# Fitting a nanobody to a bacterial type 12 methyltransferase

The chemical problem on this bacterial type 12 methyltransferase was a mixed surface, with acids, bases, aromatic rings and exposed loop backbone close together. A nanobody had to cover the greasy parts without stranding polar groups away from water. All structures and binding effects here were computed rather than measured.

Target sequence: MMFSKTAAWYDALYRFKNYQQESEAIIDCVKREHPHAKTVLDIACGTAEHDRYLSRMYQVDGLDINADFITIASKKNPLSTYFCANMIDFSLKKTYDVVLCLFSSIGYVKTTDNMIRTFQCFKQHLNPDGIIIVEPWLTPETWKPEGRVYMLTGETEDGKICRMNVSEHIGHLSVLIFHYLIGTRNGVEYVTECHELGLFSVKQMSDAFRQAGLSVTHDNEGLTGRGLYVAR

Starting nanobody: QLQLVESGGGLVQAGGSMRLSCAASGSIRNLYMGWHRQAPGKQRELVAAIFRDAGNYDDSVKGRFTISRDNTKNTVYLQMNSLKVEDTAVYYCARLEGDVPGDVYWGQGTQVTVSS

Backbone model:
């Protein structure tokens, strides 16, 4: 299961991210696209760092397939409800003004058929006039792994972590094999994770939204330079 | 792919100031951008990073260096004040890739030499 052994170290590895500034950009987008929005569902929310800031403006709930992330998110944002479910096929008996899927998590659906199912599922959870906001993964044109080795490091009060990876391209998938060394007072543990994210062109993603019955716009720059889709 | 060109380096006396520039071939408005340096015989280290209007700094330069940007010129700046001999290094501008773990796109670098 993705991140199941390393969930406690996720925030330490991504401390370079400015979640407050990213969330302010999301709020600006929501105010522009749906000025009366009040409720937000954060799909593939991870540790829910964005939700800390979004909750200042909205009633925010979250969803992730990883139960360890849900535990962390619930402790971080106790006034929010967090659901452990698959983004491709879920039902919450609630609807929202905004459905978000950030930080390229949509890539984990891997195929265009799964993407269409996912967008259909998002649509089923929208209030009238609701919107969907998706920050995509890389496209086939922009994914350039080239055999390079990449490394992140992080620290907590409990110890230190190093993550290394060499990335591959297999068919339409980007493949990231993460190698972790996790050092605590109890010793050093070696962990691996394989992450497969589908590489979808702008046309493929736009077509998937339309096949799900949604109209869509696309901004090449987006929130962090990966582009952004807004669908309704 | 974004192209990055650093400039502004050179020789400066200790205690002096210098401003580095990084010209990008495209929009940097929503990118994580940073400055790294590599001193002779040492590993490359992150010195400063910026996202939108928020800067973050290594402890060794905090209070002396300021990172900023001009989105209309697609340029990132590093203002270096109260320079020390140990700030001597090649300085590199980079786009910091948050989603592809550890990915950094490098410019060619600009030499900064601080004389005593």
């Amino acid at each position: 299961m993705m991140f199941s052994k390393t969930a406690a170290w996720y925030d330490a590895l991504y401390r370079f991210k400015n979640y407050q500034q990213e969330s302010e950009a999301i709020i600006d987008c929501v105010k522009r696209e749906h000025p009366h929005a009040k409720t937000v569902l954060d799909i593939a929310c991870g540790t829910a760092e964005h939700d800390r800031y979004l909750s200042r403006m909205y009633q925010v709930d979250g969803l992730d397939i990883n139960a360890d992330f849900i535990t962390i998110a619930s402790k971080k944002n106790p006034l929010s409800t967090y659901f452990c479910a698959n983004m491709i096929d879920f039902s919450l008996k609630k609807t929202y003004d905004v459905v978000l899927c950030l930080f390229s998590s949509i890539g984990y659906v891997k195929t265009t058929d799964n993407m269409i199912r996912t967008f259909q599922c998002f649509k089923q959870h929208l209030n009238p006039d609701g919107i969907i906001i998706v920050e995509p993964w890389l496209t086939p044109e922009t994914w350039k792994p080239e055999g390079r080795v990449y490394m992140l490091t992080g620290e907590t009060e409990d110890g230190k972590i190093c993550r290394m990876n060499v990335s591959e391209h297999i068919g339409h998938l980007s493949v990231l094999i993460f190698h972790y060394l996790i050092g605590t007072r109890n010793g050093v543990e070696y962990v691996t994770e394989c992450h497969e994210l589908g590489l979808f062109s702008v046309k493929q993603m736009s077509d998937a939204f339309r096949q799900a019955g949604l109209s869509v716009t696309h901004d090449n720059e987006g929130l962090t330079g990966r582009g952004l889709y807004v669908a309704r | 792919q974004l192209q990055l060109v650093e400039s502004g380096g050179g020789l400066v006396q200790a205690g002096g100031s210098m401003r580095l520039s990084c010209a990008a071939s495209g929009s940097i408005r929503n990118l994580y951008m940073g400055w790294h340096r590599q001193a002779p015989g040492k590993q490359r280290e992150l010195v400063a990073a910026i996202f939108r209007d928020a800067g973050n700094y290594d402890d060794s330069v905090k209070g002396r260096f300021t990172i900023s940007r001009d989105n209309t010129k697609n340029t990132v700046y590093l203002q270096m004040n109260s320079l020390k001999v140990e700030d001597t290094a090649v300085y590199y501008c980079a786009r910091l890739e948050g989603d592809v773990p550890g990915d950094v796109y490098w410019g060619q670098g600009t030499q900064v030499t601080v004389s005593s």

Numbering runs sequentially along each chain, not by an antibody scheme. Each round made swaps in the parent, meaning the best binder so far.

## The CDR loops and their starting contacts

Round 1 combined Y32→F in CDR1 with G102→S in CDR3. Y32 had rested against target K17 and T224 and hydrogen-bonded to E22 and the N18 backbone, while G102 only grazed target Y150. In simulations of the complex, the variant bound far less favorably than the parent. No reliable pose emerged. Losing the tyrosine hydroxyl was a plausible cause, though serine could also have restricted CDR3.

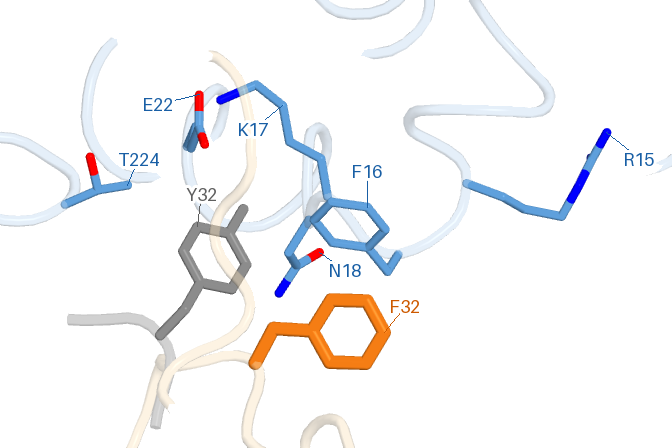
Y32→F near target K17, N18, E22 and T224, with the old side chain gray, the new one orange and target residues blue. Throughout, dashed lines are the polar contacts of just the one model drawn; the description keeps to bonds found in a majority of the models.

Round 2 paired N30→W in CDR1 with D99→Q in CDR3. N30 had hydrogen-bonded to the target's G222 backbone and touched L223 and T224; D99 had contacted target F103 and formed a salt bridge with R226. The swaps compromised predicted affinity. With the pose uncertain, I could only suspect the lost charge pair, tryptophan's bulk, or both.

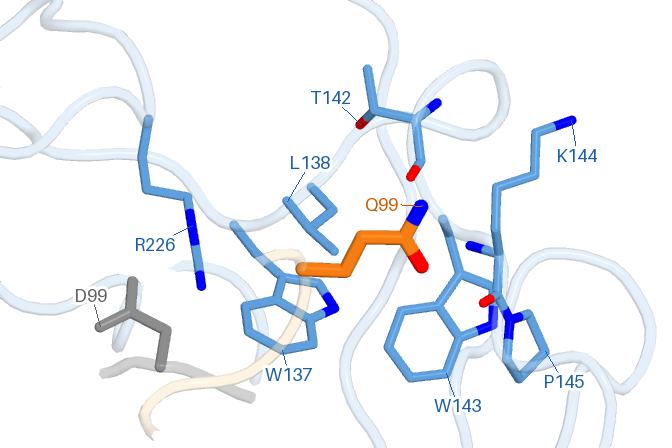
D99→Q, laid onto the parent's pose, near target W137, W143 and R226.

Round 3 tried R52→N in CDR2 and P101→L in CDR3. R52 had brushed target Q21, A25 and L223, and P101 had skimmed target Y150, N165 and L176. My read of the prediction: probably a large loss in affinity. The variant could not be placed dependably, and such faint contacts did not explain the drop. Proline may have been holding the loop in shape.

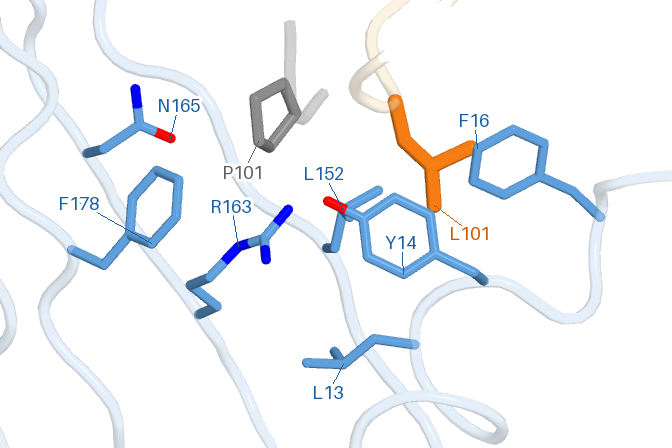
P101→L, superimposed on the parent's pose, near target Y14, R163, N165 and F178.

Round 4 made two CDR3 swaps, G98→L and D103→Y. G98 had scarcely reached target Y14 and F16, and D103 had no consistent partner. As for this pair, it was predicted to bind much more tightly, and the variant became the parent. L98 settled against target K17 and Y103 against target K144, while binder R52 and N56 picked up target A25 and F16, respectively. Both new side chains probably covered the hydrocarbon stems of the lysines, but their contributions could not be separated.

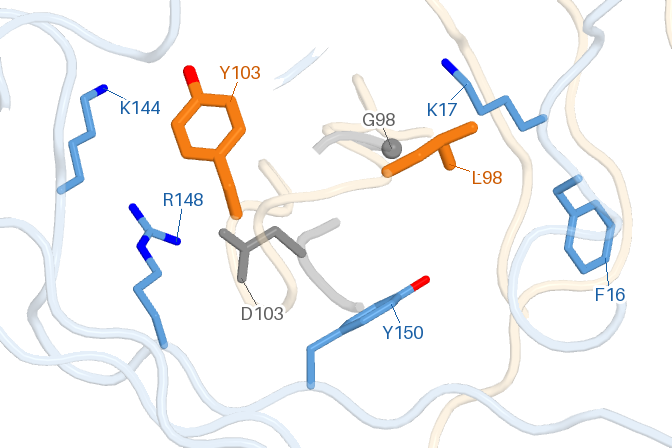
G98→L and D103→Y with target F16, K17, K144, R148 and Y150.

## The target's D219–R226 loop and aromatic surfaces

Round 5 brought N30→R and, in CDR3, E97→F. In this parent, N30 had hydrogen-bonded to the backbone of target G222 and G225, and E97 had paired with target R226. If both swaps went in, the prediction said, binding would improve, so both were carried forward.

R30 kept the bond to target G222, lay along E221 and formed a salt bridge with D219, while F97 leaned on target R226. Binder H36 gained a hydrogen bond to target Y150, and binder Y103 moved from target K144 to W137 and W143. Arginine plausibly suited the acidic loop, and a ring can sit well against a guanidinium group, but neither swap was tested alone.

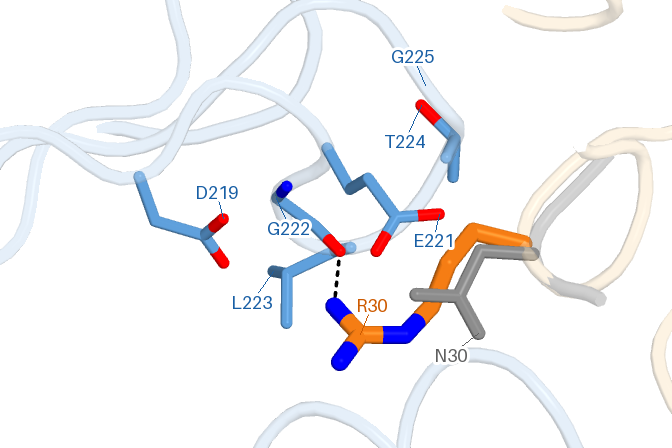
N30→R beside target D219, E221 and G222.

Round 6 enlarged two CDR3 residues with L98→Y and V100→F. L98 had nestled against target F16 and K17, its backbone hydrogen-bonding to K17. V100 had touched target F178 and made a backbone hydrogen bond to Y14. As modelled, this binder may well have bound less avidly, and the parent stayed.

Y98 kept the packing and F100 met target L176, but both backbone bonds disappeared. Binder Y103 also lost target W137, W143 and G147, suggesting that the added bulk displaced the loop.

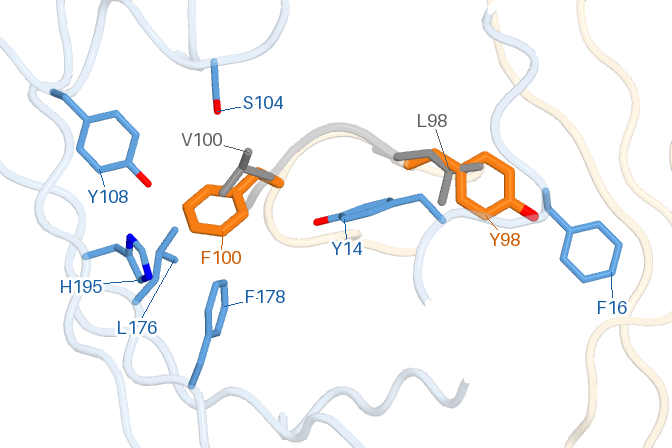
L98→Y and V100→F among target Y14, F16, L176 and F178.

Round 7 put R30→I and L31→A into CDR1. R30 had engaged target D219, E221 and G222, and L31 had covered target G225. In simulations, the variant bound about as favorably as the parent, which was kept. I30 lay against target E221, T224 and G225, while A31 only grazed target T224. Several CDR3 contacts also shifted. Nonpolar packing apparently could stand in for the salt bridge.

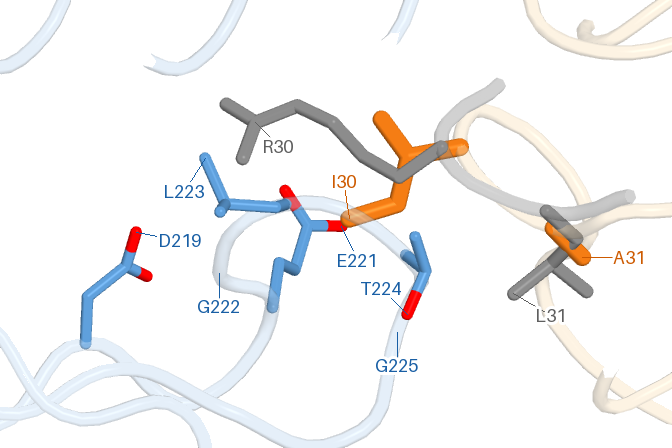
R30→I and L31→A along target D219, E221, T224 and G225.

Round 8 tested L31→N with Y103→L. L31 had sat on target G225. Y103 had lain among target W137, L138, W143, G147 and S167, hydrogen-bonding to W143 and S174. The swaps spared predicted affinity, leaving the parent in place. N31 made only glancing contact, and L103 retained just target W137. Binder D99 gained packing with target S104, and binder V100 reached target Y10 and R163, which may have compensated.

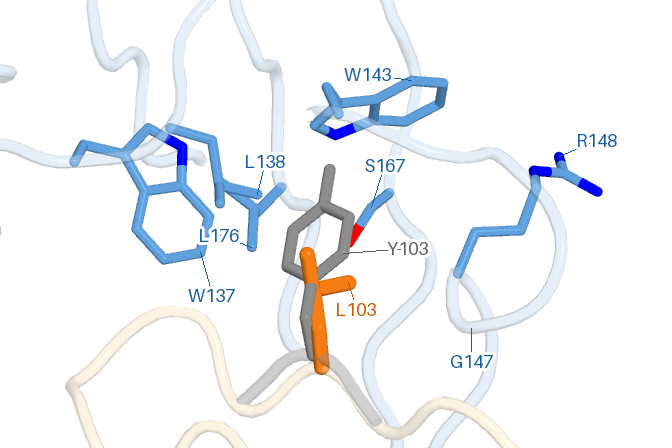
Y103→L amid target W137, L138, W143, G147 and S167.

Round 9 changed the start of CDR3 with R95→L and F97→V. R95 had hydrogen-bonded to the backbone of target T224 and G225, and F97 had rested on target R226. My read of this prediction: probably no real difference, so the parent stood. L95 had no lasting contact, and V97 just brushed target W137 and R226. Binder D99 gained a salt bridge to target K17 but also approached the like-charged E135. The ring at binder position 97 therefore looked dispensable.

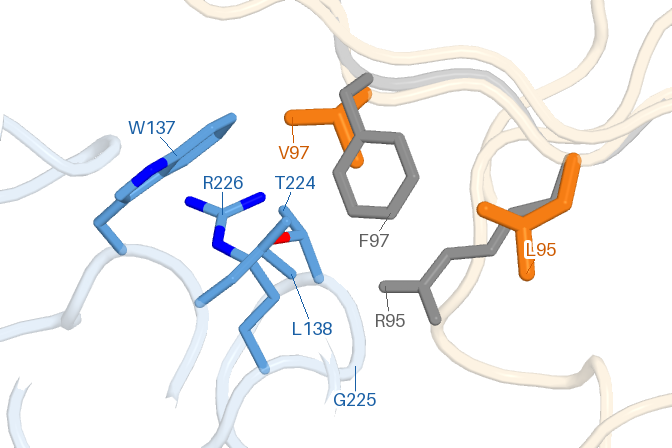
R95→L and F97→V near target W137, T224, G225 and R226.

Round 10 combined V100→P with Y103→F. V100 had contacted target Y14 and F178, and Y103 had occupied the patch around target W137 and W143. As for these swaps, the computed binding was much like the parent's, and neither was adopted. P100 met target W137, while the new phenylalanine kept target W137, L138, W143 and S167 without the hydrogen bonds. As with leucine there, nonpolar contact seemed sufficient.

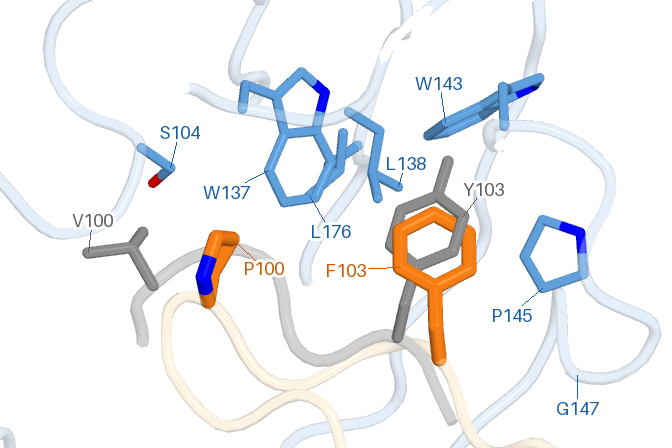
V100→P and Y103→F with target W137, L138, W143 and L176.

## The target's Q21 helix and neighboring loops

Round 11 joined F51→S in CDR2 to L98→Y. F51 had bridged target Q21, E22 and T224, and L98 had covered target F16 and K17. If these swaps were introduced, binding was predicted to weaken sharply, so the parent remained. No trustworthy pose resulted. Serine may have left a gap between helix and loop, but Y98 had also featured in the round 6 loss and could share the blame.

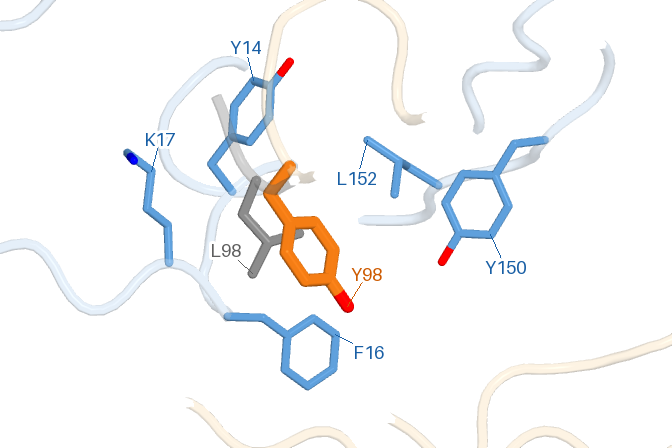
L98→Y near target Y14, F16 and K17.

Round 12 trimmed CDR2 with A54→G and Y57→F. A54 had touched target Q21, and Y57 had hardly reached target F16. By the modelling, this binder may well have bound just as before, and the parent was retained. G54 skimmed target N18 and Q21, F57 stayed marginal, and binder Y103 added target R148. The missing methyl and hydroxyl had probably contributed little.

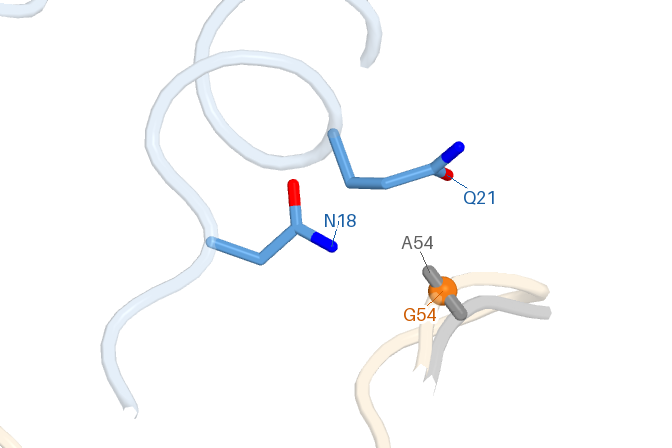
A54→G beside target N18 and Q21.

Round 13 tried R30→S with R95→K. R30 had held target D219, E221 and G222, and R95 had bonded to the target's T224 and G225 backbone. In simulations, the variant bound about as favorably as the parent and did not replace it. S30 hydrogen-bonded to target E221, while K95 found no steady partner. Together with rounds 7 and 9, this suggested that neither arginine was essential.

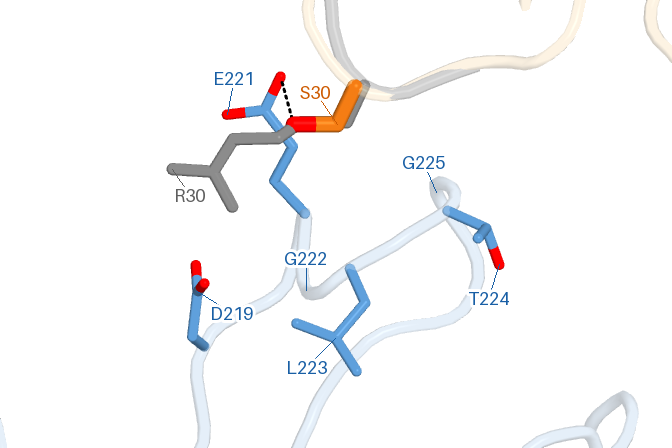
R30→S next to target D219, E221 and G222.

Round 14 paired L31→S with F51→R. L31 had rested on target G225, and F51 against target Q21, E22 and T224. The swaps compromised predicted affinity and were dropped.

S31 made little contact. R51 still touched target Q21 and E22, hydrogen-bonding to Q21 and the L223 backbone, but binder R30 and R52 lost their salt bridges to target D219 and D28, respectively. Since variants with A31 or N31 had held level, I suspected R51, whose new bonds may have come at the cost of the surrounding fit.

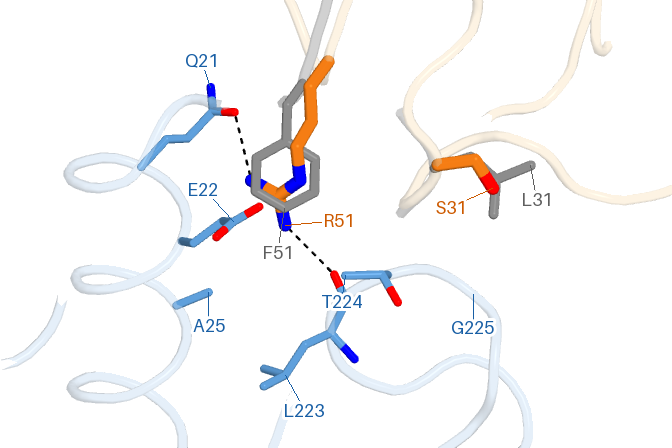
L31→S and F51→R with target Q21, E22, L223, T224 and G225.

## The whole interface

The best design was the round 5 variant, carrying N30→R, E97→F, G98→L and D103→Y. Its predicted binding ranked far above the start's, with moderate confidence in the modelled interface.

Final nanobody: QLQLVESGGGLVQAGGSMRLSCAASGSIRRLYMGWHRQAPGKQRELVAAIFRDAGNYDDSVKGRFTISRDNTKNTVYLQMNSLKVEDTAVYYCARLFLDVPGYVYWGQGTQVTVSS

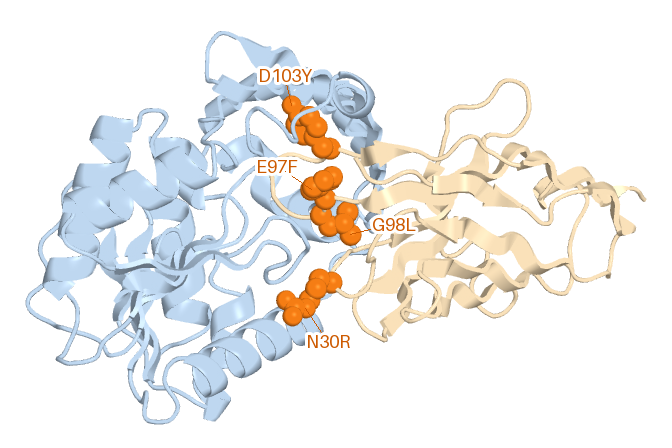
The final complex, with the target pale blue, the binder pale orange and side chains that differ from the start as orange spheres.

Because swaps came in pairs, preferences at single positions remained inferences. The predictions favored a CDR3 with leucine at 98 against target F16 and K17, and a sizeable hydrophobic side chain at 103 against target W137, where tyrosine, phenylalanine and leucine all served. They also favored phenylalanine at binder position 51, between the target's helix and loop, and a compact valine or proline at 100. Binder positions 30, 31, 54, 57, 95 and 97 allowed some variety, even where that cost attractive polar contacts.

The predictions supported keeping the binder's Y32 hydroxyl for target E22, its D99 charge for target R226, and its R52 and P101. They disfavored variants that put aromatic bulk at binder positions 30, 98 or 100, or traded the F51 ring for a small polar or charged side chain.